Editing a nanobody against a CRP-like cAMP-binding protein

The target, a CRP-like cAMP-binding protein from Actinomycetes: MADSADTADLLSHVDLFTGLSGRQLKRLADRSKEVRHDAGHEVTTEGALGLGFHLILDGEATVSQGGTTLRTLGPGDYFGEISMIDGRRRSATVTAETPLRAAYVSHATFEELLDQDPGFARGLLKVLCARLREAESRT

The starting nanobody: QLQLVESGGGLVQAGGSLRLSCTASGSLSLMGWFRQGPGKEREFVAVILVAFGFTYYVDSVKGRFTISRDNAKNTLYLQMNSLKSEDTAVYYCAALDLAPDYTSYWGKGTRVTVSS

Predicted structure:
């Protein structure tokens, strides 16, 4: 089982979490749950389970869409961060290629963190506002 | 292809109120308002995380401005009360779709002028 401090360090590399302090990353890591998936298991979920964030601790997974492999994920890689934040299902499938161990954060758990810690929400919104300020669709 | 259309700007006396509206189509992750005053860089005013309803404001407008959203109409509002001359700016509606690659959308802006 991964140490919370090690998980927090890995979380610091997630783009959407780069505005969080070390204490906030540790809080996020402390609220995560370790999950395991057998090789061959489709980890993206039919229904509610597909709305969560996974940080891979051990093993390998593939991301595919329409039967086409888009990329391969290994330890330190992550998926589902966008669905965790916006609550919308994605069309890509993530399949465990080996036995997979991950730190998992649900949309509901993330909502609780936002409600309980104004500094957490502020850190997230700093990154999101920076993305907004970069105008890419207008002249 | 997503378009954001602002309305509600105008000339108002200091201490007065205005409500800005912004209509949008499609599903969006974050929506908000930015403003650009004369000779200044565009600055953050207020945002809402659509899925959570969580809002955040720049300190200078907190308590005076209220951001809200009508989900049925995909319309974002900014209620501006107790307006000051420093609030004079072009106000831009903005939105961020996180998928697939953090696409931002901006309206053309609506002018707000606060006279003393």
């Amino acid at each position: 089982m991964a140490d919370s401090a090690d998980t927090a360090d890995l979380l610091s590399h997630v783009d959407l979490f780069t505005g969080l302090s070390g204490r906030q990353l540790k809080r996020l890591a402390d609220r995560s749950k370790e999950v395991r998936h057998d090789a061959g298991h489709e980890v993206t979920t039919e229904g509610a389970l597909g709305l969560g964030f996974h940080l891979i601790l051990d093993g390998e997974a593939t991301v595919s869409q329409g039967g086409t492999t888009l990329r391969t994920l290994g330890p330190g890689d992550y998926f589902g961060e966008i669905s965790m934040i916006d609550g919308r299902r994605r069309s890509a499938t993530v399949t465990a290629e080996t036995p997979l161990r991950a730190a998992y954060v649900s949309h509901a758990t993330f909502e609780e963190l936002l409600d309980q810690d104004p500094g957490f929400a502020r850190g997230l919104l700093k990154v999101l506002c920076a993305r907004l300020r970069e105008a890419e669709s207008r002249t | 292809q997503l378009q954001l259309v602002e309305s509600g700007g105008g000339l108002v006396q200091a201490g007065g109120s205005l409500r800005l509206s912004c209509t949008a189509s499609g599903s969006l992750s974050l929506m908000g308002w930015f403003r650009q005053g004369p000779g200044k860089e565009r600055e953050f005013v207020a945002v809402i995380l659509v899925a959570f309803g969580f809002t955040y404001y720049v300190d200078s407008v907190k308590g005076r401005f209220t951001i809200s959203r009508d989900n049925a109409k995909n319309t974002l509002y900014l209620q501006m009360n107790s307006l000051k001359s420093e609030d004079t700016a072009v106000y831009y509606c903005a939105a961020l779709d996180l998928a697939p690659d953090y696409t931002s959308y901006w309206g053309k802006g609506t002018r707000v002028t606060v006279s003393s």

The site is mostly helical. Target I82, I85, F110, L114, L125, L128, C129 and L132 offer nonpolar surface, alongside charged D86, R88 and E111. Both chains are numbered sequentially, with no antibody scheme. Residues belong to the binder unless introduced as the target's.

Nothing here is measured in a lab: the structures are predicted, and each effect is judged from the modelled interface. Every mutant is built on and compared with the baseline, the best design so far.

What does S27E+F52N do? S27 makes a backbone hydrogen bond to target R88, and F52 lies against target I85, H107, F110, E111 and L114.

Prediction: The mutant ranks lower and is dropped. E27 and N52 only graze the target. Losing the ring's broad packing is a likely cost, though the lost hydrogen bond may also matter.

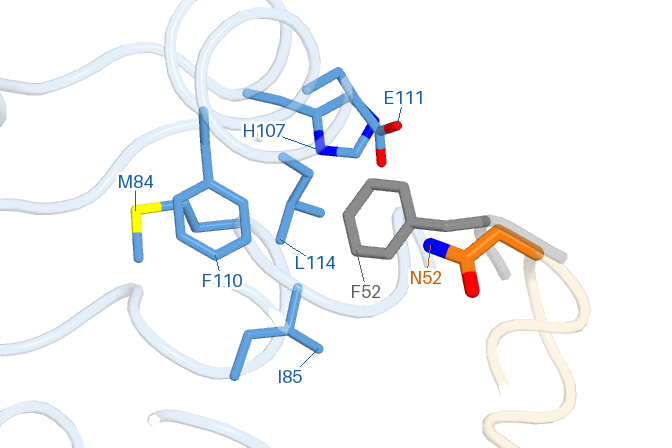
F52N, with the old side chain gray, the new one orange, and target I85, H107, F110, E111 and L114 blue. Throughout, dashed lines are the polar contacts of just the one model drawn; the text goes by what most predictions agree on, which may be fewer bonds.

How does L49I fare? L49 lightly brushes target L114, L124, L125 and L128.

Prediction: The edit is expected to hurt, so L49 stays. I49 gains packing against target L125, and the contacts do not explain the decline.

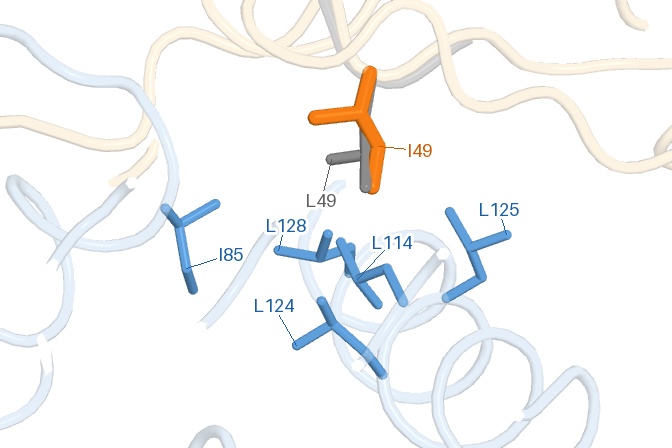
L49I near target L114, L124, L125 and L128.

What about V47L+L49V? V47 rests on target L125 and C129, while L49 skims the same nonpolar patch.

Prediction: The calculation strongly disfavors the pair, and the baseline holds. The mutant cannot be placed reliably on the target. Shifting bulk between these positions may spoil the fit, even though both remain hydrophobic.

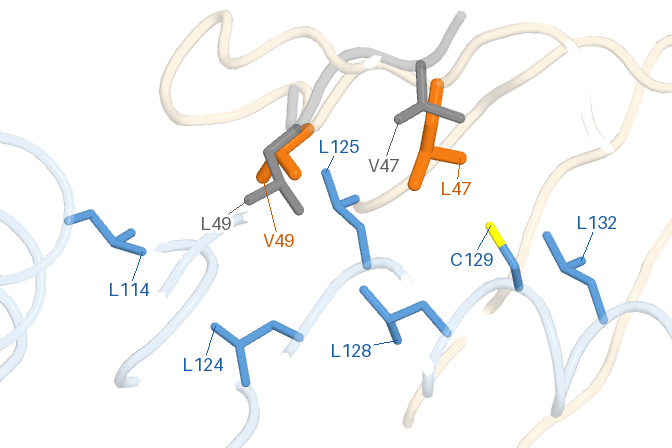
V47L+L49V near target L114, L125, L128 and C129.

What follows from F52Y+D97E? F52 covers target I85, H107, F110, E111 and L114, and D97 forms a salt bridge with target R88.

Prediction: Predicted binding is improved, and this becomes the baseline. Y52 keeps most of the ring's packing and adds a hydrogen bond to the backbone of target M84, while E97 has only slight contact with target R88. A hydroxyl that finds a polar partner beside a nonpolar patch plausibly explains the gain, but neither edit is tested alone.

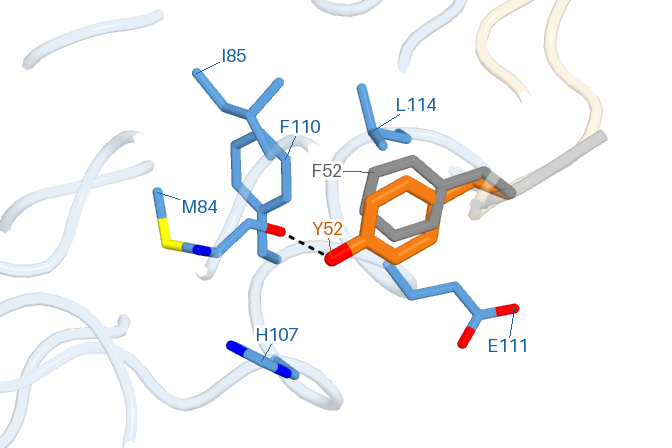
F52Y with target M84, I85, F110, E111 and L114.

How does Y52F+S104F compare? Y52 hydrogen-bonds to the backbone of target M84. S104 does the same at target E136 and touches target L132 and A135.

Prediction: It ranks far lower and is set aside. Both phenylalanines pack against the target, but neither has a hydroxyl, and both hydrogen bonds disappear. Either loss could contribute.

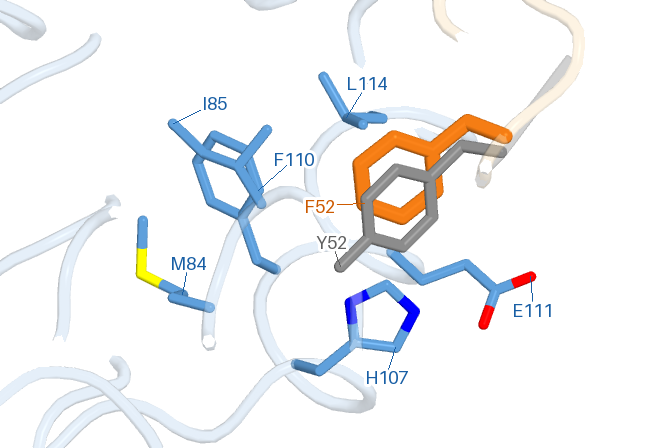
Y52F with target M84, I85, H107, F110 and L114.

What happens with S29Y+L96W? S29 sits loosely by target D86 and R88, and L96 nestles against target L128, R131 and L132.

Prediction: The predicted effect is strongly negative, so neither edit is kept. No dependable bound arrangement emerges. One or both large rings may lack room.

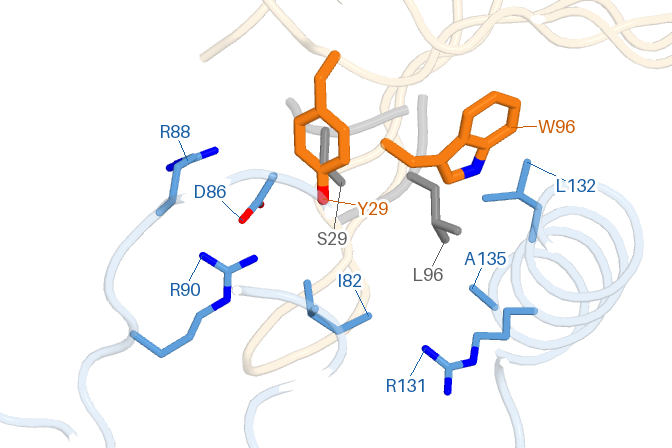
S29Y+L96W near target D86, R88, R131 and L132.

Where does A51G+Y52F rank? A51 contacts target D86, and Y52 combines ring packing with its hydrogen bond to target M84.

Prediction: It falls far below the baseline, which stands. G51 gives up most of the contact with target D86, and F52 packs without the hydrogen bond. Both mutants containing Y52F fare badly, which suggests that the hydroxyl matters, although each carries another edit.

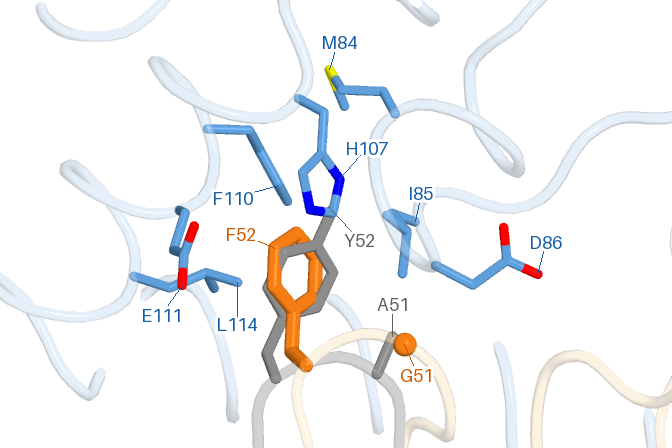
A51G+Y52F with target M84, I85, D86 and F110.

What does Y56Q+A95N change? Y56 lies along target R122, L125 and K126, while A95 scarcely reaches target L132.

Prediction: Predicted binding is reduced, and the pair is discarded. Q56 still meets target R122 and L125 but loses target K126, and N95 remains peripheral. Glutamine may cover these long side chains less well than a ring does, though N95 could carry its own cost.

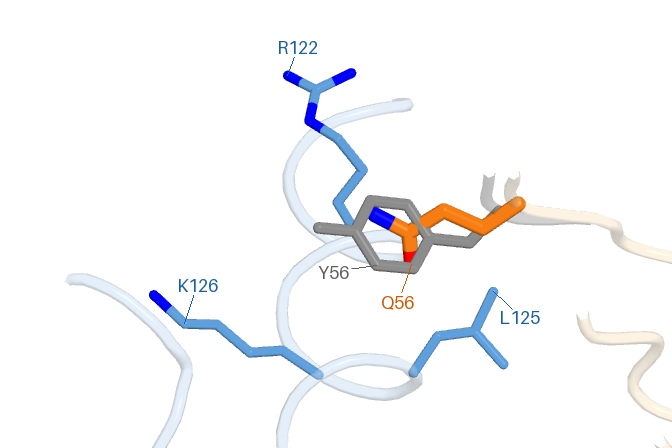
Y56Q beside target R122, L125 and K126.

What comes of L30M+A99I? L30 touches target L128 and L132, and A99 just grazes target I82.

Prediction: The calculation disfavors this mutant, leaving the baseline in place. I99 now packs against target I82, while M30 retains target L128 but loses target L132. Flexible methionine may fit less snugly than leucine, or the bulkier I99 may shift its loop.

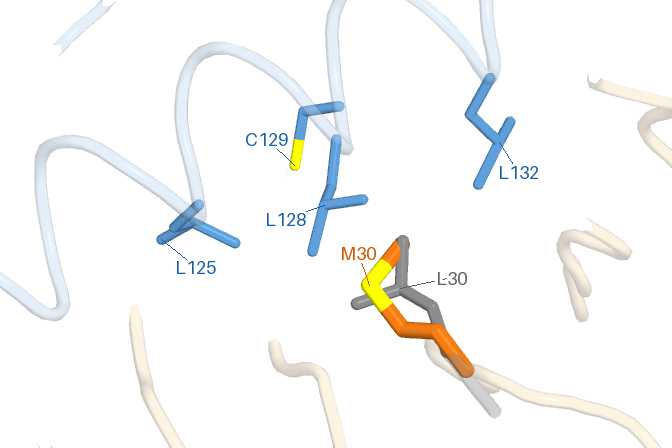
L30M near target L125, L128, C129 and L132.

What is the effect of A99G? The A99 methyl group makes little contact with target I82.

Prediction: Predicted binding is essentially unchanged, and A99 is retained. G99 is similarly marginal, so the methyl group seems to add little here.

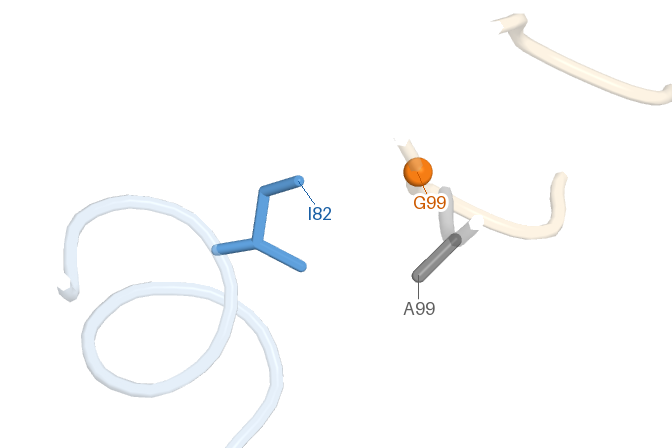
A99G beside target I82.

How about L28G? L28 has only a glancing contact with target R88.

Prediction: This edit is expected to help and joins the baseline. G28 makes a backbone hydrogen bond to target R88, and Y102 gains contact with target L16. Glycine's flexibility probably lets the loop turn its backbone toward the arginine.

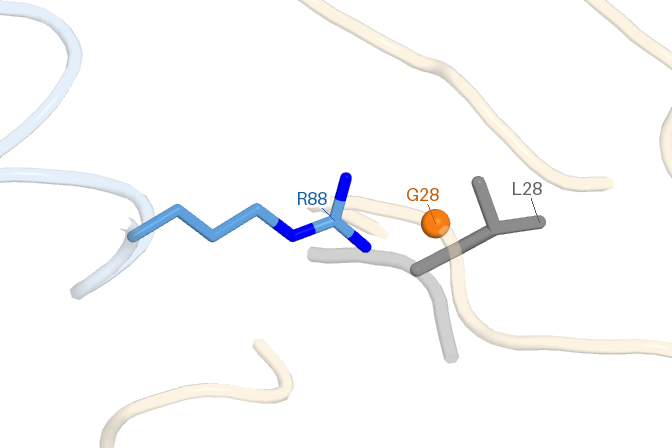
L28G beside target R88.

What does S29A+L30H do? In the current baseline, S29 touches and hydrogen-bonds to target D86, and L30 leans on target L128.

Prediction: Predicted binding is sharply reduced, and the pair is rejected. The model finds no trustworthy placement. Polar histidine may suit the nonpolar patch poorly, but this mutant cannot separate that from the loss of serine's hydroxyl.

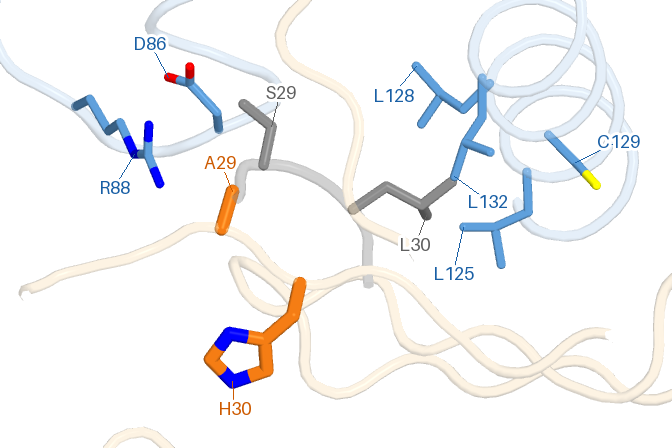
S29A+L30H overlaid on the baseline pose, near target D86, R88, L128 and C129.

How does S29E fare? It replaces the serine that hydrogen-bonds to target D86.

Prediction: The mutant ranks far lower, so S29 stays. E29 puts a negative charge close to target D86, and S27, G28 and E97 all lose their bonds to target R88. Repulsion between the acids likely disturbs this whole polar cluster.

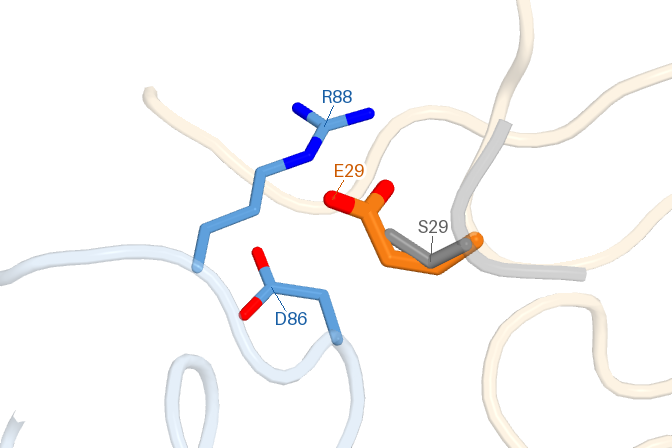
S29E beside target D86 and R88.

What happens with S29A+F54P? S29 bonds to target D86, while F54 lies against target L114 and D115.

Prediction: The calculation favors the pair, which enters the baseline. A29 still packs against target D86 without the hydrogen bond, and P54 keeps target L114. A99 gains packing with target I82, while G28 loses its bond to target R88. These contacts do not clearly explain the gain. Proline may steady its loop, but neither edit is isolated.

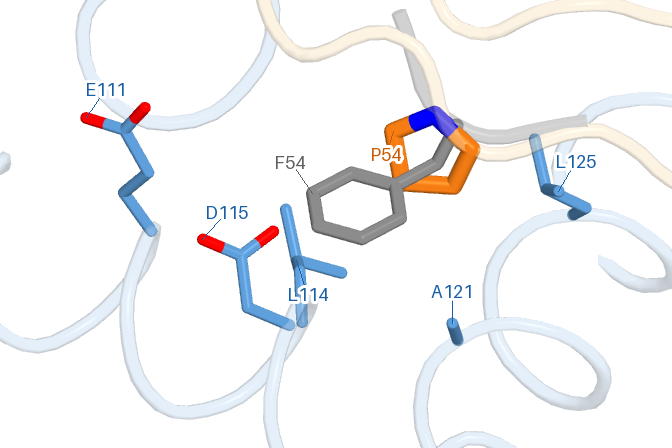
F54P near target E111, L114, D115 and A121.

What follows from S27Y+L30N? S27 makes a backbone hydrogen bond to target R88, and L30 sits against target L128 and C129.

Prediction: The pair is expected to hurt greatly and is not kept. Its modelled position is too uncertain for contacts to be read. A polar amide facing nonpolar surface is a plausible cause, though the bulky Y27 may contribute.

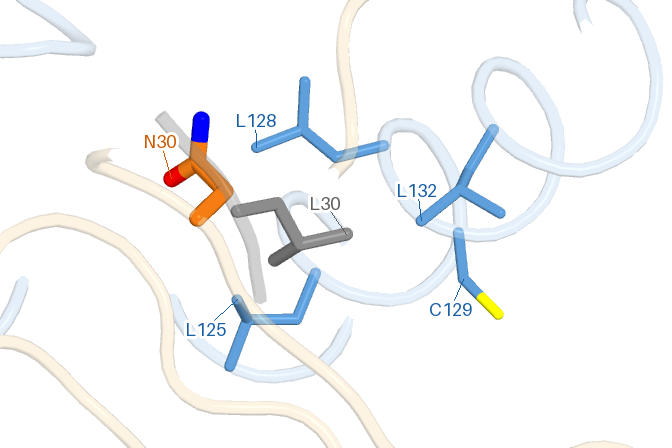
L30N overlaid on the baseline pose, near target L125, L128, C129 and L132.

The best design overall carries L28G+S29A+F52Y+F54P+D97E. It ranks far above the start, and its interface is predicted with confidence.

Its sequence: QLQLVESGGGLVQAGGSLRLSCTASGSGALMGWFRQGPGKEREFVAVILVAYGPTYYVDSVKGRFTISRDNAKNTLYLQMNSLKSEDTAVYYCAALELAPDYTSYWGKGTRVTVSS

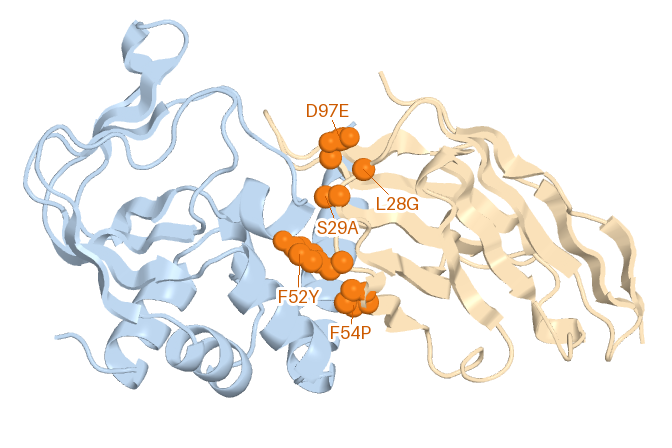
The whole final complex, with the target pale blue, the binder pale orange and side chains that differ from the start as orange spheres.

Against this target, the predictions favor a closely fitted nonpolar face. L30, F34, F44, V47, L96 and W106 together cover target L125, L128, C129 and L132, and Y56 lies along target R122, L125 and K126. Mutants that alter L30, V47, L49, Y56 or L96 all rank lower, although only L49I is tested alone. At position 52 the predictions favor tyrosine, which can both pack and hydrogen-bond to the backbone of target M84.

Near target D86 and R88, they favor small residues: serine at 27, glycine at 28, alanine or serine at 29, and alanine at 51. An acid at 97 pairs with target R88, and S104 supplies a hydrogen bond to the backbone of target E136. The clearest thing to avoid is a negative charge at 29. The paired edits also argue, less directly, against polar residues at 30, large rings at 29 or 96, and removing the hydroxyl at 52.